The target is MraZ, a bacterial transcriptional regulator. Its binding site spans several helices and the neighbouring strands and loops, mixing aromatic and aliphatic side chains with charged ones.

Target sequence: MNQYAFIGQYRHAMDDKGRILIPKPFRSDGDGNQISSYVLTMGYEPCLCLFPKRKWLQIVSDITRTPPTDDFGRLFLRKVLSRAVYQNPDKIGRIIVPQELRSYAELDSDVFINGVIDKIEIWDITVWEQYMKSVRDNKEELDRKFMELGF

Starting binder, an 88-residue minibinder with four helices: SPRGKLIVIIAIKEYYGIRPWFLMMPIGFTESEVKAGNIKMAILAVQSAIKRAEQLLKQTPEGDKRRRKVYELAIRMLKEVEEELKAM

Predicted starting complex, target first:
């Protein structure tokens, strides 16, 4: 109902059981109501996405209205959904990242937890830095495409 | 490079705030497969991303010019990626 407004970058350690603290600002919606349930899933970048459950249900609804029409798209959708997990943070605000998702995002020890407006991203710090370098290395093409779009 | 173009497409969607989750997943998967050298899988993934982007463009109203431009650019760049991958 209300939009989320997750912003900022927080650094936390993941423990040896795969537990990660959700930053306190990411535990409330735009109206200040506590978020008690999330879905953790693969990101389309080499990261994890953490969605408030209500936002995730909107995403699933959109897929239901416009499902993939090709064999690869259906297979890929099954792969993503089969690895998505519901997460209810503990009393301290920690979630547990399953091994399959830790492997996907190459999470080792320290992570960045980023607000991206209506989702939260979890990045291995080294992977994040490599990704941002790649964006900078393509800067001229990016600038050209922004100009084409009217910026 | 094919990987570079995929990174640019991902960056553009973040800048414009256009977040069609299941368009972006095939694009990200394609980038991952190119990085790993899995060219045949990357071709399949990019073809799926093109089909999805075309589907979303068709559903986007004529008046939403900003969203249409992003999808049109994505389709053009994804087709360039597909051709480059097929030439490898």
């Amino acid at each position: 109902m209300n939009q989320y407004a997750f912003i900022g970058q927080y650094r936390h350690a993941m423990d040896d059981k795969g537990r990660i603290l959700i930053p306190k600002p990411f535990r409330s919606d735009g109206d200040g109501n506590q978020i008690s349930s999330y879905v953790l899933t693969m990101g389309y970048e080499p990261c994890l996405c953490l969605f408030p459950k209500r936002k995730w249900l909107q995403i699933v609804s959109d897929i239901t209205r416009t499902p993939p029409t090709d064999d690869f798209g259906r297979l890929f959708l099954r792969k993503v959904l089969s690895r998505a997990v519901y997460q209810n943070p503990d009393k301290i605000g920690r979630i547990i990242v399953p091994q399959e998702l830790r492997s996907y995002a190459e999470l080792d020890s320290d992570v960045f937890i980023n607000g991206v407006i209506d989702k939260i991203e979890i990045w291995d710090i080294t992977v994040w830095e490599q990704y941002m370098k790649s964006v900078r290395d393509n800067k001229e093409e990016l600038d050209r495409k922004f100009m084409e779009l009217g910026f | 490079s094919p990987r570079g173009k995929l990174i640019v497409i991902i960056a553009i969607k973040e800048y414009y705030g256009i977040r069609p989750w299941f368009l972006m997943m095939p694009i990200g998967f394609t980038e991952s497969e190119v990085k790993a050298g899995n060219i045949k899988m990357a071709i399949l993934a990019v073809q799926s991303a093109i089909k999805r982007a075309e589907q979303l463009l068709k559903q986007t109203p004529e008046g939403d010019k900003r969203r249409r431009k992003v999808y049109e650019l994505a389709i053009r760049m994804l087709k360039e990626v597909e051709e480059e991958l097929k030439a490898m």

At the start, binder helices 1 and 4 lie against the target's C-terminal stretch, which includes Leu142, Phe146 and Leu149. Helix 2 meets a largely hydrophobic surface around target Tyr44, Ile59 and Phe76, and helix 3 runs past target Thr66, Asp70 and Phe72. All structures here, and the effect of every swap, are computed rather than measured. Each mutant is built on the working design, meaning the best sequence so far, and compared with it.

Should W21T go into the affinity-maturation round?

Prediction: No; it seems to undermine binding severely. Binder Trp21, in helix 2, rests against target Tyr44, Cys49, Phe51 and Ile59, and with threonine there the binder has no reliable placement. A small, polar side chain probably cannot fill the space that the indole ring occupies. The starting sequence remains the working design.

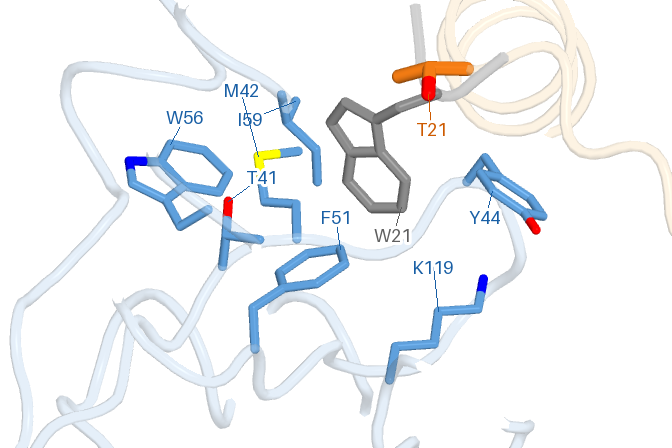
W21T laid onto the earlier design's pose near target Tyr44, Phe51 and Ile59, with the old side chain gray, the new one orange and target residues blue. Each close-up shows one of several predicted models, with close polar atoms joined by dashes; the discussion ignores those that don't recur across predictions.

Where does the mutant with V8P, S48N and L73S land relative to the working design?

Prediction: Far below it, so it is dropped. Binder Val8 touches target Asn138, Glu141 and Leu142, binder Ser48 hydrogen-bonds to target Asp70, and binder Leu73 lies against target Lys145 and Leu149. No dependable complex emerges after the swaps. Proline may distort helix 1 and serine gives up hydrophobic surface, but the causes cannot be separated.

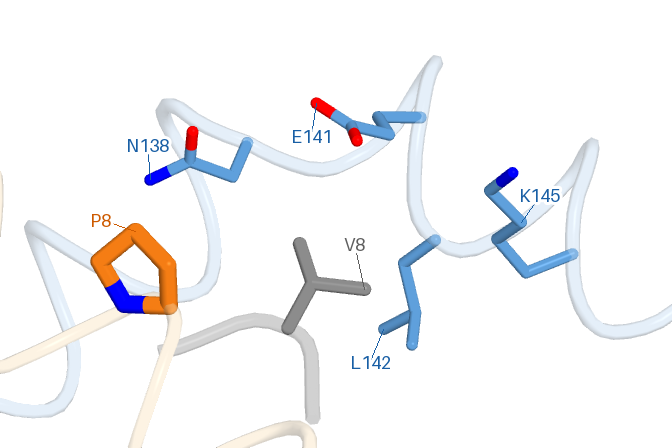
V8P laid onto the earlier design's pose beside target Asn138, Glu141 and Leu142.

What is the expected affinity change for the V8F mutant?

Prediction: A large decrease, and valine stays. Binder Val8 fits against the target helix carrying Glu141 and Leu142, whereas Phe8 leaves the binding arrangement uncertain. The ring is probably too bulky for this meeting of helices.

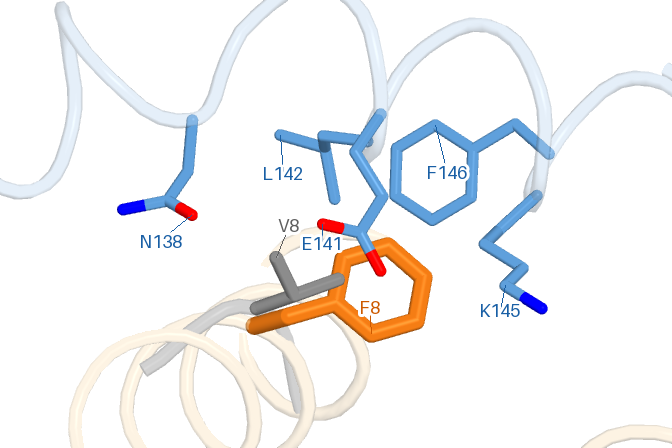
V8F with target Glu141, Leu142, Lys145 and Phe146.

Does M25W sacrifice predicted binding strength?

Prediction: No, modelled strength improves greatly. In helix 2, binder Met25 contacts target Gly43, Tyr44, Phe76 and Val80. Trp25 keeps these partners and also reaches target Met42, so the broad, rigid ring seems to fill this hydrophobic patch better than a flexible chain does. M25W joins the working design.

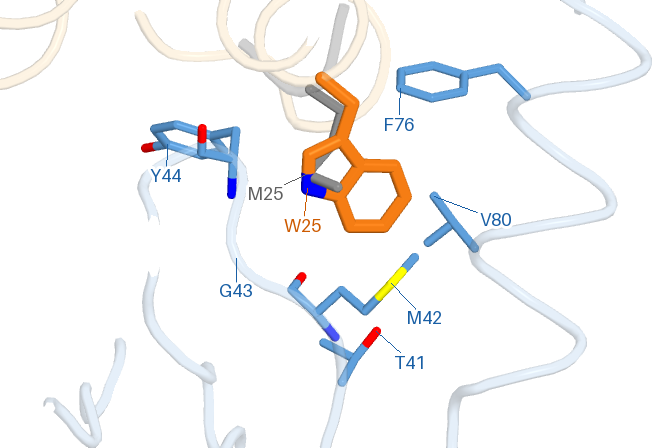
M25W among target Met42, Tyr44, Phe76 and Val80.

How do I7N, E14R and A45V together change modelled affinity for the target?

Prediction: They probably lower it sharply, and none is kept. Binder Ile7 touches target Ser134 and Val135, binder Ala45 sits against target Phe72, and binder Glu14 forms a hydrogen bond to target Tyr44 and a salt bridge with target Lys119. The mutant cannot be placed with confidence. Arginine could repel that lysine, though lost hydrophobic contact at binder position 7 or crowding at 45 could also contribute.

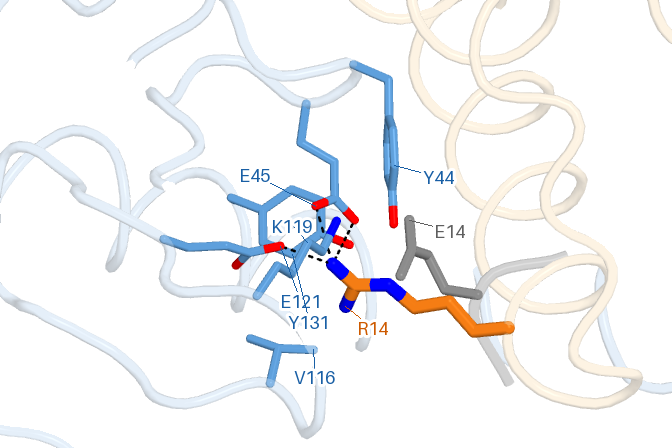
E14R near target Tyr44, Glu45, Lys119 and Glu121.

Should V8I go into the affinity-maturation round?

Prediction: Optional; binding seems unaffected. Binder Ile8 meets target Asn138, Glu141 and Leu142 just as valine does. The position apparently accepts a slightly larger branched side chain but gains nothing from it, so the working design keeps Val8.

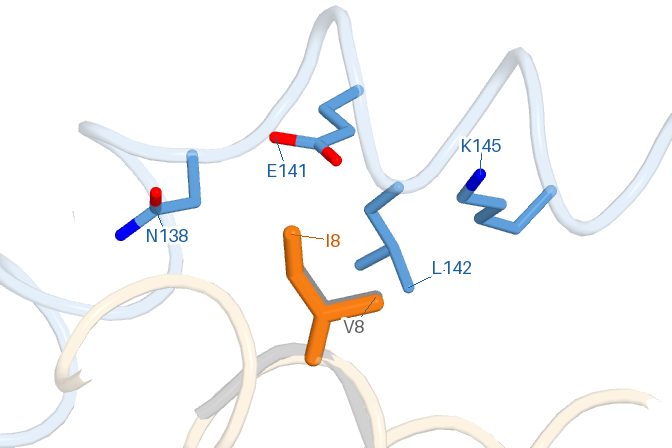
V8I beside target Asn138, Glu141 and Leu142.

Where does the mutant with V8I, R19K and V46A land relative to the working design?

Prediction: On par, and it is not carried forward. Binder Ile8 again keeps valine's partners, and binder position 46 makes no lasting target contact before or after. In the loop after helix 1, binder Lys19 lacks the salt bridge that Arg19 makes with target Asp118. That bridge may be dispensable, although packing also shifts elsewhere.

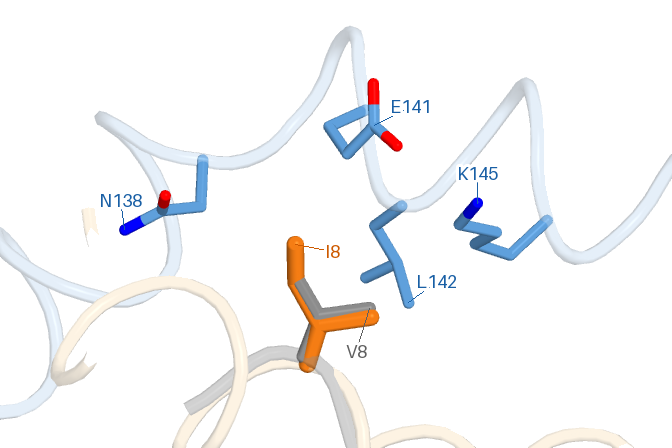
The V8I swap of this mutant with target Glu141, Leu142 and Lys145.

What is the expected affinity change for the mutant with A11Q, W21Y and R52Y?

Prediction: An increase. Binder Gln11 keeps alanine's contact with target Leu142, reaches target Val135 and adds a hydrogen bond to target Glu45. Binder Tyr21 holds on to target Tyr44, Phe51 and Ile59 while trading Cys49 for Lys119, so its ring plausibly supplies the bulk that threonine lacks.

In helix 3, binder Tyr52 retains arginine's hydrogen bond to the backbone of target Thr66, loses the one to target Pro67 and leans on target Pro68. No single swap can be given the credit, and all three enter the working design.

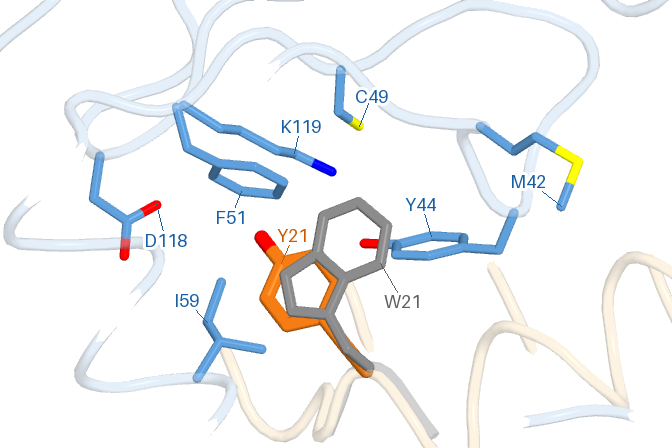
W21Y among target Tyr44, Phe51, Ile59 and Lys119.

Do R19K, F22W and W25Q sacrifice predicted binding strength?

Prediction: Yes, a great deal of it, so all are discarded. Binder Phe22 contacts target Ile63 and Leu77, while binder Trp25 now hydrogen-bonds to the backbone of target Met42 and nestles among target Tyr44, Trp56, Phe76 and Val80. The mutant yields no trustworthy complex. Since R19K is tolerated in an earlier mutant, the likelier causes are the lost ring at binder position 25, crowding at 22, or both.

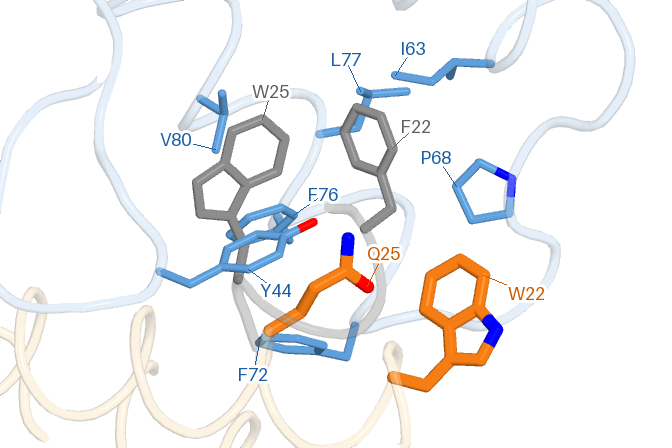
W25Q and F22W with target Tyr44, Ile63, Phe76 and Leu77.

How do R19L, L44Q and K69Q change modelled affinity for the target?

Prediction: They probably lower it greatly, and the working design stands. Binder Leu19 loses the salt bridge to target Asp118, while binder Gln44 still touches target Phe72. Binder position 69 moves from target Phe151 to Leu149 and the backbone of Glu148. Elsewhere, binder Gln11 and Trp25 lose their hydrogen bonds to the target, suggesting a wider disturbance that cannot be pinned on one swap.

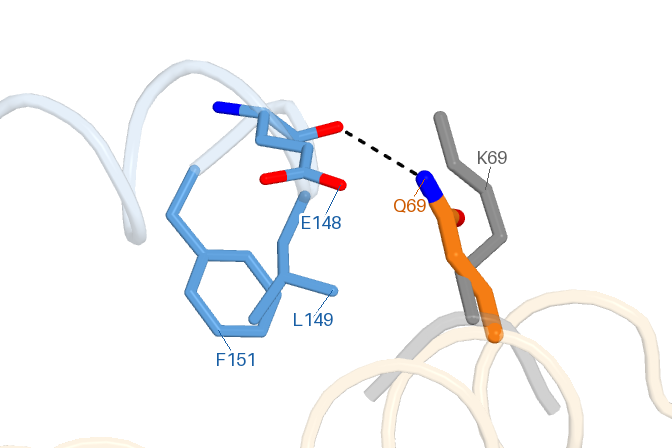
K69Q beside target Glu148, Leu149 and Phe151.

Should L44K go into the affinity-maturation round?

Prediction: Optional; binding appears unchanged. In helix 3, binder Lys44 lies against target Phe72 as leucine does, perhaps using the hydrocarbon part of its long side chain. The working design keeps Leu44.

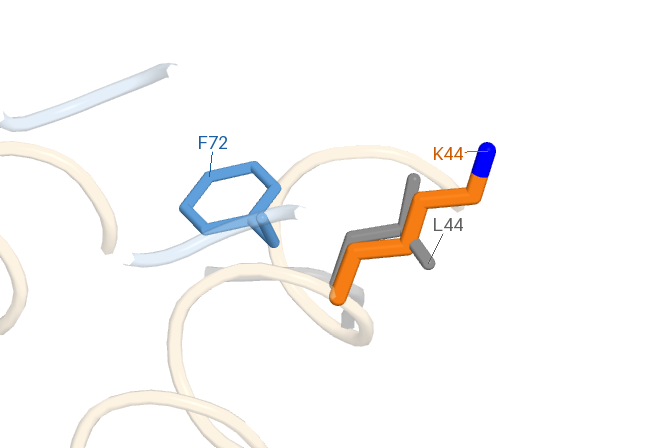
L44K next to target Phe72.

Where does the R66K mutant land relative to the working design?

Prediction: On par, so binder Arg66 stays. Either residue at this helix 4 position touches target Phe151. Both are long and positively charged, and the contact does not seem to need arginine's guanidinium group.

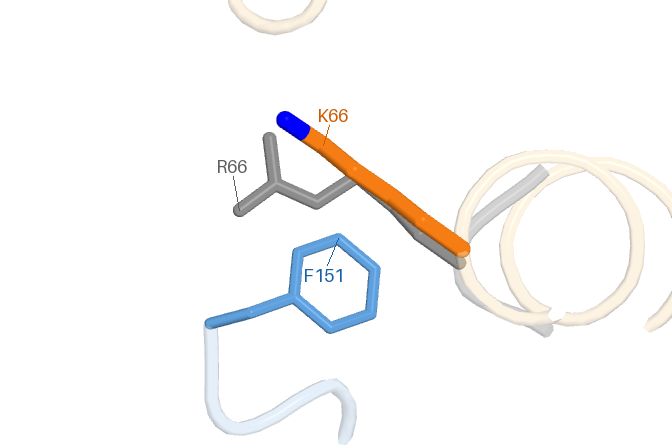
R66K next to target Phe151.

What is the expected affinity change for the Y15H mutant?

Prediction: None to speak of. Binder Tyr15, in helix 1, rests on target Phe146, and His15 does too. A smaller, more polar ring appears sufficient here, but the swap is not adopted.

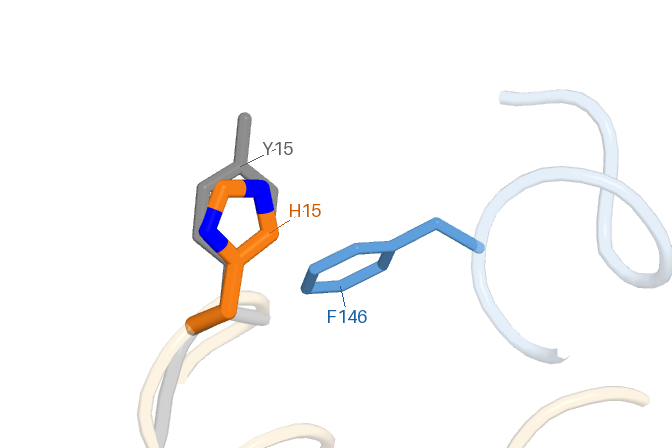
Y15H alongside target Phe146.

Do R3G, F22M and L73M sacrifice predicted binding strength?

Prediction: No, modelled strength is preserved, and the working design is unchanged. Binder Gly3 gives up arginine's hydrogen bond to target Ser134. Binder Met22 keeps target Ile63 and Leu77 and adds Pro68 and Gly73, while binder Met73 keeps target Lys145 and Leu149. Methionine seems a workable hydrophobic substitute at both positions, though small gains and losses could be cancelling.

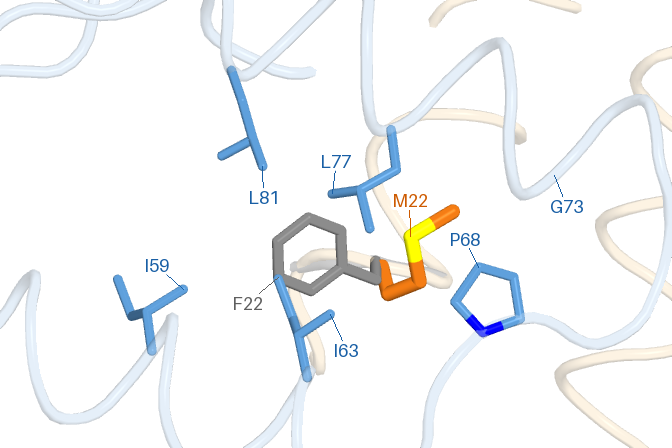
F22M among target Ile63, Pro68, Gly73 and Leu77.

How does F22D change modelled affinity for the target?

Prediction: It probably lowers it drastically, so binder Phe22 stays. The ring sits against target Ile63 and Leu77, and with aspartate the binder finds no convincing position. Burying a short, charged side chain among these hydrophobic residues would cost both packing and hydration, which is the likely explanation.

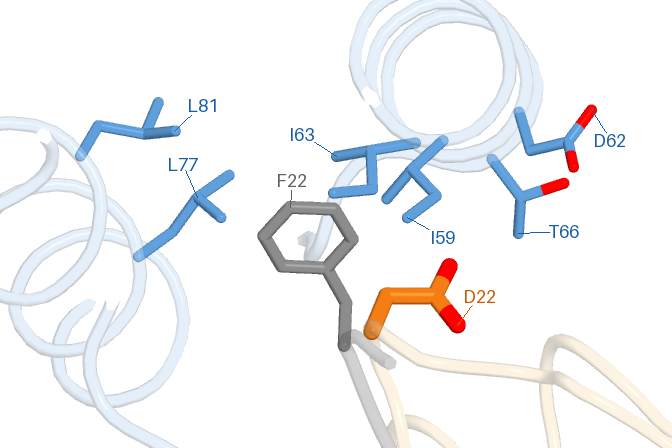
F22D near target Asp62, Ile63 and Leu77.

Should R19H, W25Y and L56K go into the affinity-maturation round together?

Prediction: No; they seem to undermine binding badly and are left out. Binder His19 loses the salt bridge to target Asp118. Binder Tyr25 keeps the hydrogen bond to the backbone of target Met42 but no longer reaches target Trp56 or Phe76. Binder Lys56 gains a salt bridge with target Asp62, which does not rescue the mutant. Reduced aromatic packing is a plausible cause, although W25Y is not tested alone.

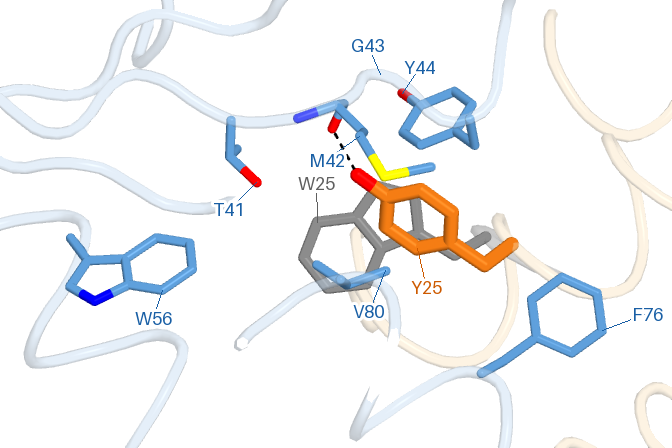
W25Y with target Met42, Tyr44, Trp56 and Phe76.

Where does the mutant with R3K, F22M and L56D land relative to the working design?

Prediction: Below it, and it is set aside. Binder Lys3 only grazes target Ser134, where arginine makes a hydrogen bond, and binder Asp56 loses leucine's faint contact with target Thr66. Binder Met22 still meets target Ile63 and Leu77, but binder Ser48 and Tyr52 lose their hydrogen bonds to the target backbone as others form nearby. Since an earlier mutant tolerates F22M and the loss of binder Arg3, suspicion falls on Asp56 unsettling helix 3, without proof.

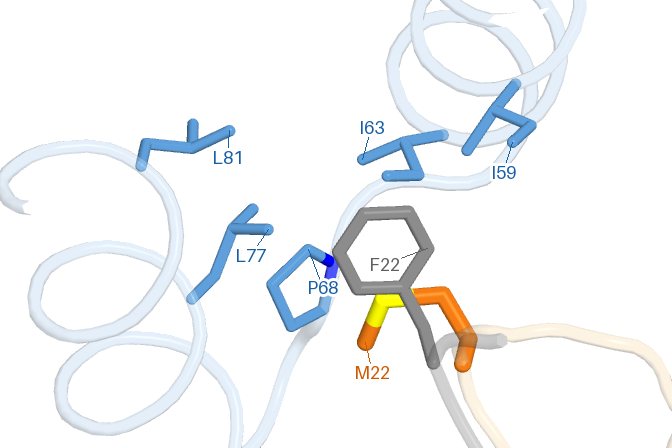
The F22M swap of this mutant with target Ile63, Pro68 and Leu77.

The best design overall carries A11Q, W21Y, M25W and R52Y. It has a confidently modelled interface and is predicted to bind far better than the starting binder.

Final sequence: SPRGKLIVIIQIKEYYGIRPYFLMWPIGFTESEVKAGNIKMAILAVQSAIKYAEQLLKQTPEGDKRRRKVYELAIRMLKEVEEELKAM

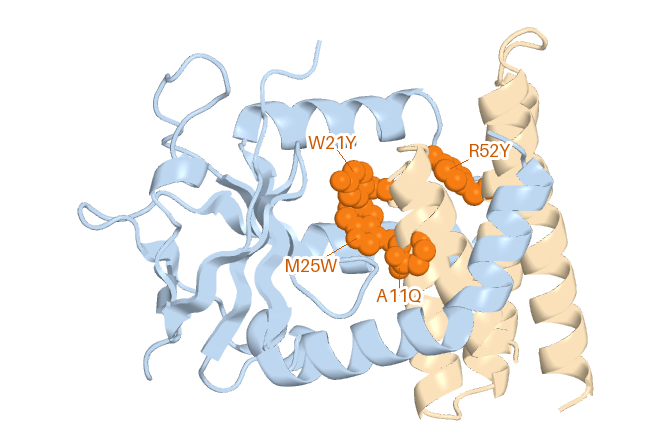
The whole final complex, with the target pale blue, the binder pale orange and the side chains that differ from the start as orange spheres.

Against MraZ, the predictions favor large hydrophobic side chains on binder helix 2, facing target Tyr44, Phe51, Ile59, Ile63, Phe76 and Leu77. Tryptophan at binder position 25 is the only gain traced to a single swap. Binder position 21 suits an aromatic residue, tryptophan or tyrosine, and position 22 suits phenylalanine, with methionine a possible substitute.

Around this core, the predictions favor valine or isoleucine at binder position 8, against target Leu142. Binder Gln11 and Tyr52, which hydrogen-bond to target Glu45 and Thr66 respectively, are favored as a set with Tyr21. Binder positions 15, 44 and 66 are more forgiving, each accepting a replacement that keeps its contact with a target phenylalanine.

The predictions argue against a small polar residue at binder position 21, a negative charge at 22 and a bulky ring at 8. Proline at binder position 8, charge reversal at 14, glutamine or tyrosine at 25 and aspartate at 56 also look risky, though that evidence comes only from mutants with several swaps.